# Editing a minibinder against a bacterial glutaredoxin domain-containing protein

The target is a bacterial glutaredoxin domain-containing protein.

Target sequence: MTLDWIYHRNGCVTCARAQDFLTRKKVKAATVVDAKKTRIGPDEAVAMARKFDEIYASKGTKLVHLNLKKENVDDDELKKLIIGPSGNLRAPTLQVGKVLLVGFNEESYSKILK

Starting binder sequence: SALREFIQSLVDAAEYFSRRQQRILFAFARAARRGVSPRRVRRRFIRLAREEGDRDFLAAIRRFVARYTRIMNQ

Modelled complex:
Amino acid sequence: MTLDWIYHRNGCVTCARAQDFLTRKKVKAATVVDAKKTRIGPDEAVAMARKFDEIYASKGTKLVHLNLKKENVDDDELKKLIIGPSGNLRAPTLQVGKVLLVGFNEESYSKILK
Amino acid sequence: SALREFIQSLVDAAEYFSRRQQRILFAFARAARRGVSPRRVRRRFIRLAREEGDRDFLAAIRRFVARYTRIMNQ
């Protein structure tokens, strides 16, 4: 399986967990973006997220699932889910068809990636 | 409370950074629990973040210092 796009940050504990999953499941990425070289600010991140039908956003042990075609989620609410502590899009973030995976969660990765 | 939520946000941020940077975030959380002044927090944690040489970590710490300062000045 090949996912469309991954936003990755070396040194990030969560990115390491995501990479371990991708390697173990033999999932490849068509595009890999280095988050330390390319920073995606809040407005650009929201614009990107709006292009997707569904978002799975992990926060600690919690998983939030949004269906953007059925739910009215304002920009501030979306930013709370997708923007990290540095003020840019969280890493890891994966684009898989019409689904956006933000952060790492074993359940959502297993469901969406295989 | 605002301070309690702020402290939790420092702890939650740890997963985005390295183990060494996590230690700095936890030290910040301890200082916040003790009510250390915003001026002392800013001086210590901006210096520590600059020494890390990680521009994203420094940005995160600057944002946390600004939030702490606003909370403590109310």
């Amino acid at each position: 399986m090949t996912l469309d796009w991954i936003y990755h940050r070396n040194g990030c504990v969560t990115c390491a967990r995501a990479q371990d999953f991708l390697t173990r499941k033999k999932v490849k990425a068509a595009t890999v973006v280095d988050a330390k070289k390319t920073r995606i600010g809040p407005d650009e991140a929201v614009a990107m997220a709006r292009k997707f039908d569904e978002i799975y956003a992990s926060k600690g042990t919690k998983l939030v699932h949004l269906n953007l075609k059925k739910e009215n989620v304002d920009d501030d609410e979306l930013k709370k889910l997708i923007i990290g502590p540095s003020g840019n899009l969280r890493a890891p973030t994966l684009q898989v068809g019409k689904v956006l995976l933000v952060g790492f969660n074993e359940e959502s990765y297993s469901k969406i990636l295989k | 409370s605002a301070l309690r939520e702020f402290i939790q946000s420092l702890v939650d941020a740890a997963e985005y950074f390295s183990r060494r940077q996590q230690r700095i975030l936890f030290a910040f959380a301890r200082a916040a629990r003790r009510g250390v002044s915003p001026r002392r927090v800013r001086r210590r944690f901006i210096r520590l973040a600059r020494e890390e040489g990680d521009r994203d970590f420094l940005a995160a710490i600057r944002r946390f210092v600004a939030r702490y300062t606003r909370i403590m000045n109310q």

All structures and effects on binding described here are computed, not measured.

## Design 1: Y16E

What happens when Y16, in the binder's helix 1, becomes glutamate?

Result: Computed binding goes up. Y16 rests against target P85 and R90 and hydrogen-bonds to R90. E16 still touches both, with a salt bridge replacing the hydrogen bond. An acid suits a neighbouring arginine, but the gain could also come from removing a bulky ring. Y16E is carried forward in the running best.

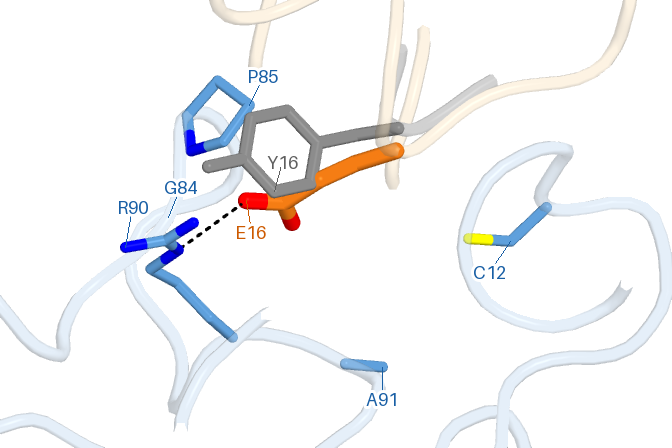
Y16E near target P85 and R90, with the old side chain gray, the new one orange and target residues blue. The close-ups each come from a single predicted structure, whose polar contacts are dashed; a bond that most other predictions lack is treated as absent in the text.

## Design 2: A59V

How does valine fare in place of A59, in the binder's helix 4?

Result: This design is predicted to bind better. Alanine only grazes target S86, whereas valine sits against it, and binder R63 gains contact with S86 too. The two extra methyl groups probably fill a small gap beside this target loop. A59V joins the running best.

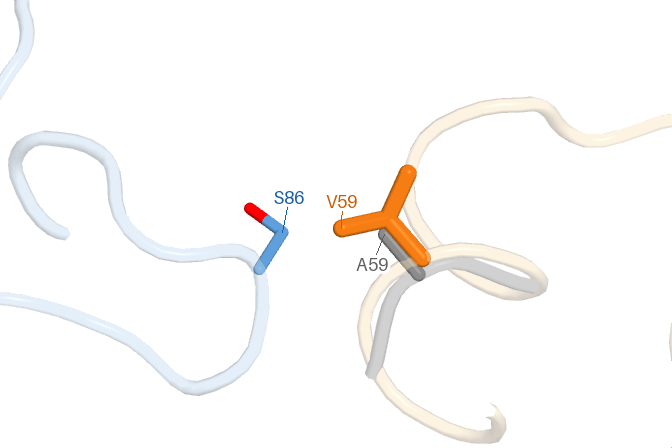
A59V beside target S86.

## Design 3: R19P

What does proline do at R19, in the binder's helix 2?

Result: The design ranks about the same. P19 makes fuller contact with target V13 than the arginine does, while binder R63 loses its contact with target S86. The small gain and loss may offset each other. The edit is not kept.

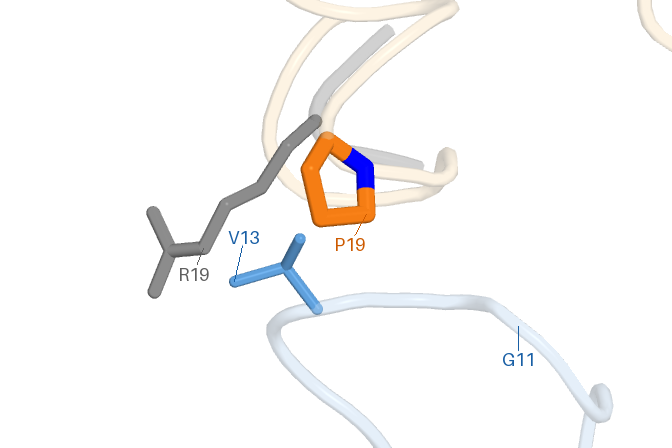
R19P near target G11 and V13.

## Design 4: R63N

What follows from shortening R63, in the binder's helix 4, to asparagine?

Result: Computed binding is essentially unchanged. Both side chains hydrogen-bond to the backbone of target P85, although only arginine also lies against S86. A neutral hydrogen-bond donor seems sufficient here, without arginine's length or charge. The running best retains R63.

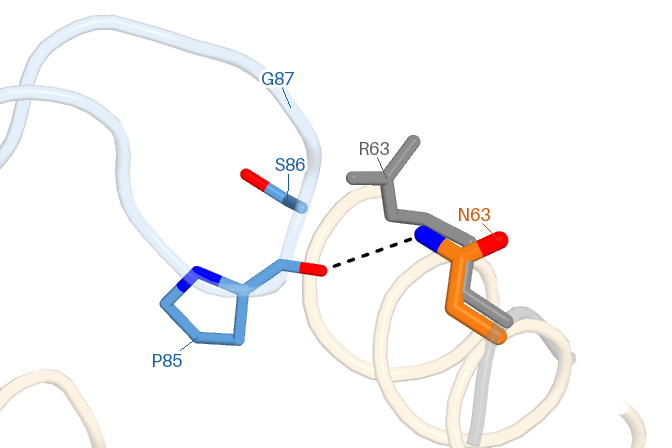
R63N beside target P85, S86 and G87.

## Design 5: Q21Y and D56Q

What is the effect of Q21Y in the binder's helix 2 together with D56Q in helix 4?

Result: The pair is expected to hurt greatly, and the model cannot place the binder with confidence. In the running best, binder Q21 has no lasting target contact, while D56 lies against target R9 and forms salt bridges with both R9 and R39. Neutral glutamine cannot supply that charge pairing. This makes D56Q the likelier cause, though neither edit is tested alone. Both are dropped.

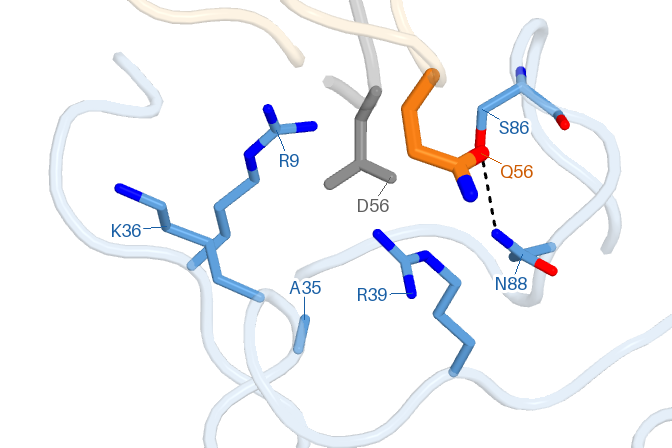
D56Q among target residues including R9, K36 and R39.

## Design 6: A60K

How does the design respond to lysine at A60, in the binder's helix 4?

Result: It ranks far worse, with no reliable bound arrangement. The methyl group of A60 sits directly against target P85, a nonpolar ring that suits a small nonpolar partner. A long, charged lysine probably cannot fit the same space. A60 stays.

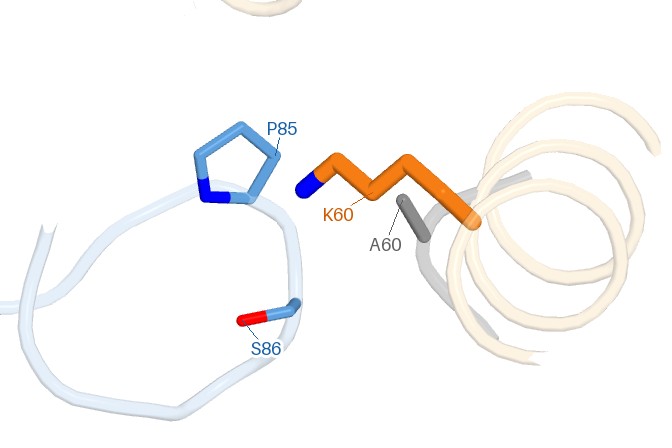
A60K beside target P85 and S86.

## Design 7: F17I

What if F17, in the loop after the binder's helix 1, becomes isoleucine?

Result: This is expected to be a much weaker binder. F17 lies against both target R9 and P85, and its backbone hydrogen-bonds to that of target V13. I17 keeps the backbone bond but loses both packing contacts. Hydrophobicity alone seems insufficient: a flat aromatic ring offers arginine and proline a broad surface that a shorter, branched side chain lacks. The edit is discarded.

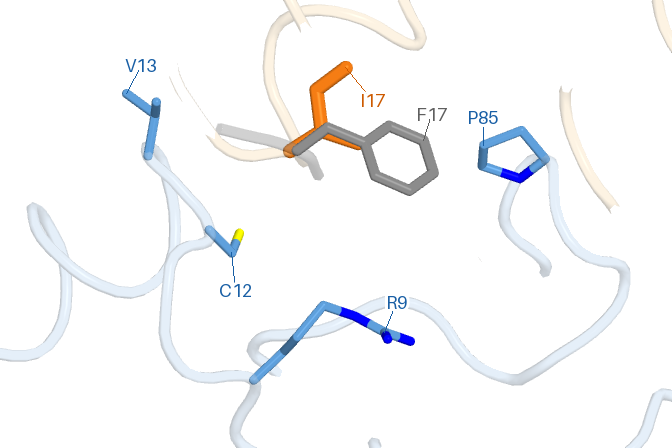
F17I near target R9, V13 and P85.

## Design 8: E16A

What comes of trimming E16, in the binder's helix 1, to alanine?

Result: The ranking hardly moves. A16 still touches target P85, but the salt bridge and packing with target R90 disappear, as does a backbone hydrogen bond to target R9. The salt bridge therefore looks dispensable, and the gain in design 1 may owe more to removing tyrosine than to adding a charge. E16 remains in the running best.

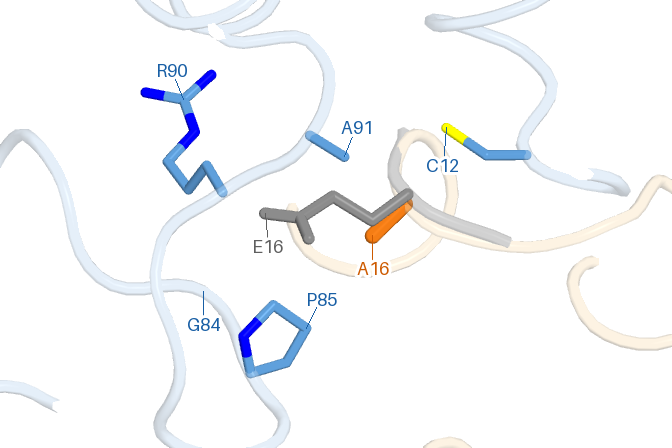
E16A near target P85 and R90.

## Design 9: F28M

How does methionine compare with F28, in the binder's helix 2?

Result: The two designs are predicted to bind about equally well. Neither residue makes a consistent contact with the target, so this exchange of hydrophobic side chains probably leaves the interface alone. The edit is not carried forward.

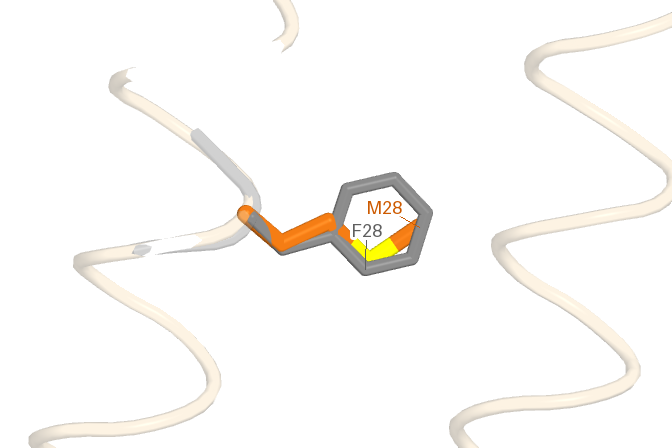
F28M, with no target residue close enough to be drawn.

## Design 10: R55H and A60M

What do R55H and A60M, both in the binder's helix 4, do together?

Result: Computed binding goes down sharply. Binder R55 lies against target R39 despite their like charges, and histidine all but loses that contact. M60 still touches target P85, but binder F17 no longer does. Binder V59 also leaves target S86, and binder S18 loses its backbone hydrogen bond to target G11. A new hydrogen bond from binder R63 to the target's S86 backbone does not make up for this.

The larger methionine may push its neighbours away from the target, which would agree with A60K, but R55H could also contribute. Neither edit is kept.

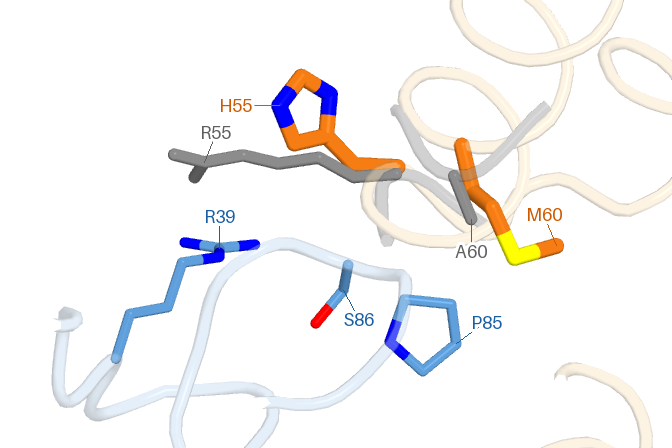
R55H and A60M near target R39, P85 and S86.

## Design 11: E16R

What happens with arginine in place of E16, in the binder's helix 1?

Result: The edit is expected to hurt badly, and the binder's position becomes uncertain. E16 pairs with target R90, whereas arginine would bring a long, positive side chain to that same positive residue. Since alanine is tolerated, repulsion or crowding is a better explanation than the lost salt bridge. E16 is retained.

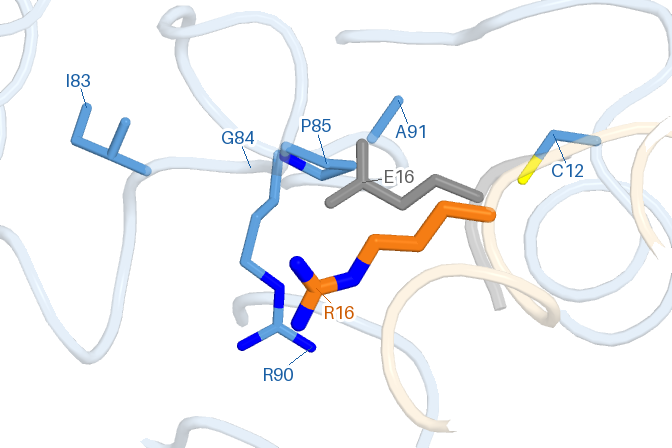
E16R near target G84, P85 and R90.

## Design 12: S18L

How does leucine fare at S18, in the loop before the binder's helix 2?

Result: The design is predicted to bind far worse, and no dependable complex emerges. S18 makes a backbone-to-backbone hydrogen bond with target G11. Leucine has the same backbone groups, so that contact alone does not explain the drop. Its bulk may obstruct the close approach of the two chains or change the loop's shape. The running best keeps S18.

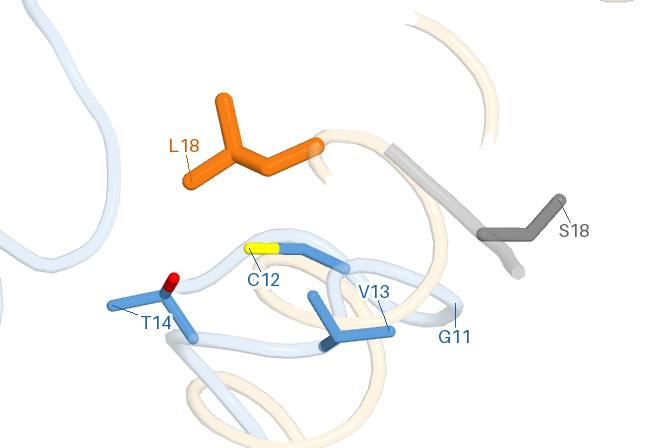
S18L, overlaid on the earlier design's pose, near target G11, C12, V13 and T14.

## Design 13: A13H and D54A

What follows from A13H in the binder's helix 1 plus D54A in the loop before helix 4?

Result: This design ranks much worse. H13 touches target P85 as alanine does, but A54 gives up the salt bridge to target R9. Binder F17 also loses contact with R9, and hydrogen bonds from binder E15 to target G60 and from binder S18 to target G11 disappear. Binder D12 now touches target G60, and binder E15 pairs with target R17.

The interface appears to shift. The missing acid, the larger side chain at position 13, or both could be responsible. Both edits are dropped.

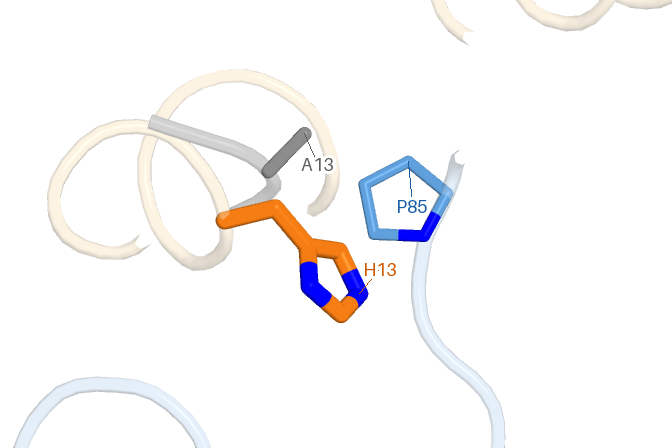
A13H beside target P85.

## Design 14: A29R and F64L

What is the effect of A29R in the binder's helix 2 combined with F64L in helix 4?

Result: The pair is expected to help. Binder position 29 has no persistent target contact before or after, and leucine loses the contact that F64 makes with target P85. The contacts do not explain the gain. An effect on the binder's own fold is possible, and neither edit can be credited alone. Both enter the running best.

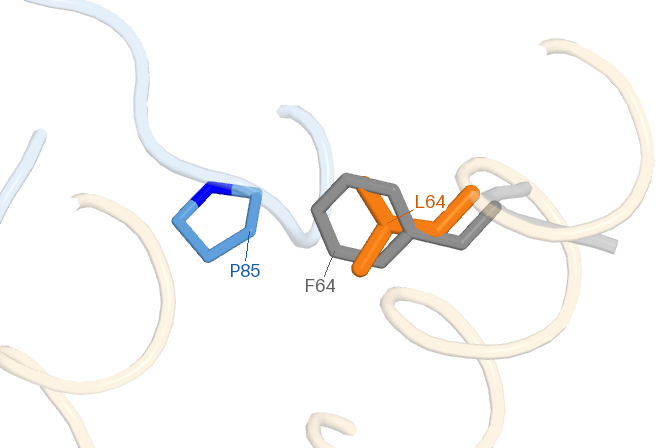
F64L near target P85.

## Design 15: E15W and F17A

What do E15W, in the binder's helix 1, and F17A, in the adjoining loop, do together?

Result: Computed binding goes down a long way. Binder E15 has backbone hydrogen bonds with target T14, a hydrogen bond to the target's G60 backbone and a salt bridge with target R90. W15 keeps one bond to T14 and merely rests against G60. Binder A17 keeps the backbone bond to target V13 but loses the packing on target R9 and P85. Nearby, binder E16 trades its contacts with target R9 and P85 for one with T14, and binder S18 loses its bond to target G11.

Design 7 suggests that removing the F17 ring could account for much of this, leaving the share of E15W unknown. Neither edit is kept.

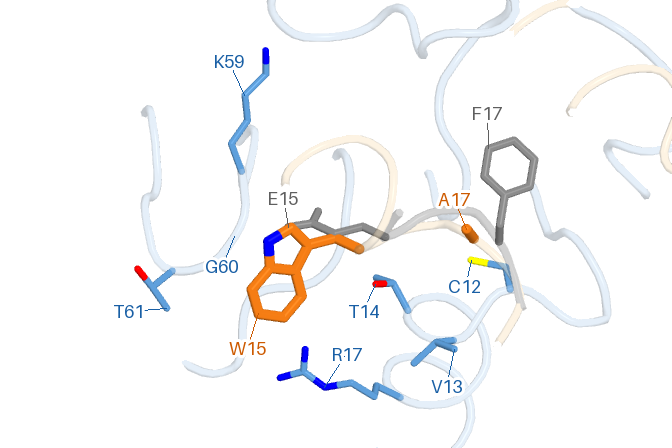
E15W and F17A near target V13, T14 and G60.

## Design 16: V59P and R63F

How does the binder's helix 4 respond to V59P together with R63F?

Result: The design is expected to be a far weaker binder, and its placement on the target is unreliable. In the running best, both binder residues touch target S86, and R63 hydrogen-bonds to the target's P85 backbone. Proline tends to disrupt a helix, while phenylalanine cannot donate the side-chain hydrogen bond that arginine and asparagine both make. Either could be the cause, and both are discarded.

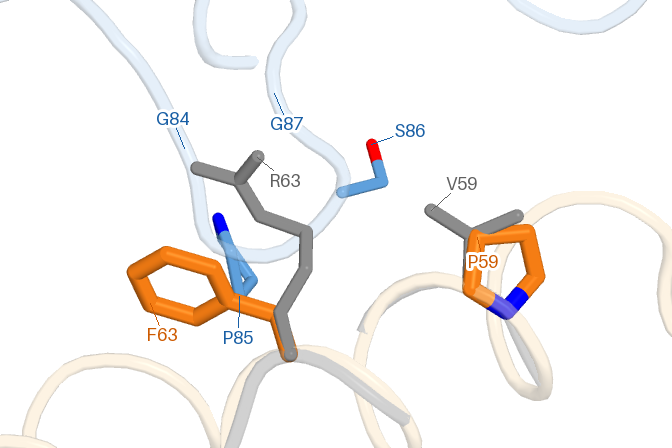
V59P and R63F, overlaid on the earlier design's pose, near target P85 and S86.

## Design 17: F57Y

What does tyrosine do in place of F57, in the binder's helix 4?

Result: Computed binding stays about level. Both rings only brush target R9, and the added hydroxyl finds no new partner on the target. The edit is not adopted.

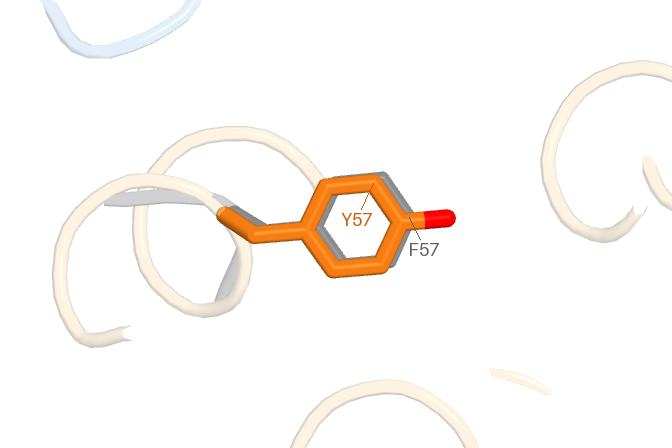
F57Y, with no target residue close enough to be drawn.

## The overall best design

Design 14 is the overall best, carrying Y16E, A29R, A59V and F64L. It ranks far better than the starting binder, and its interface is predicted with confidence.

Final binder sequence: SALREFIQSLVDAAEEFSRRQQRILFAFRRAARRGVSPRRVRRRFIRLAREEGDRDFLVAIRRLVARYTRIMNQ

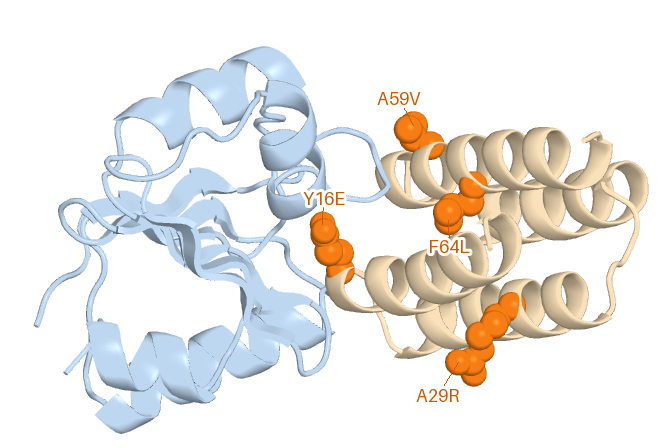
The final complex, with the target pale blue, the binder pale orange and side chains that differ from the start as orange spheres.

## What this target wants from a binder

The predictions favor a close fit around the target's P85 and S86 loop. Binder F17 has the clearest support, with an aromatic ring that spans target P85 and R9 where isoleucine does not. Position 60 favors a small alanine, and position 59 favors valine over alanine. Position 63 accepts arginine or asparagine as a donor to the target's P85 backbone. Alanine is the cautious choice at 13, although histidine is tested there only in a pair.

Acidic side chains suit the target's arginines: binder D54 pairs with R9, D56 with R9 and R39, and E15 with R90. Designs lacking any of these acids rank far worse, but each carries a second edit, so their individual importance is inferred. Binder position 16 accepts glutamate or alanine, and its salt bridge appears optional.

The predictions also favor preserving the backbone hydrogen bonds from binder E15, F17 and S18 to target T14, V13 and G11, respectively, with a small serine at 18. They disfavor arginine at binder position 16, leucine at 18, a long side chain at 60, loss of the ring at 17, and proline at 59 combined with phenylalanine at 63.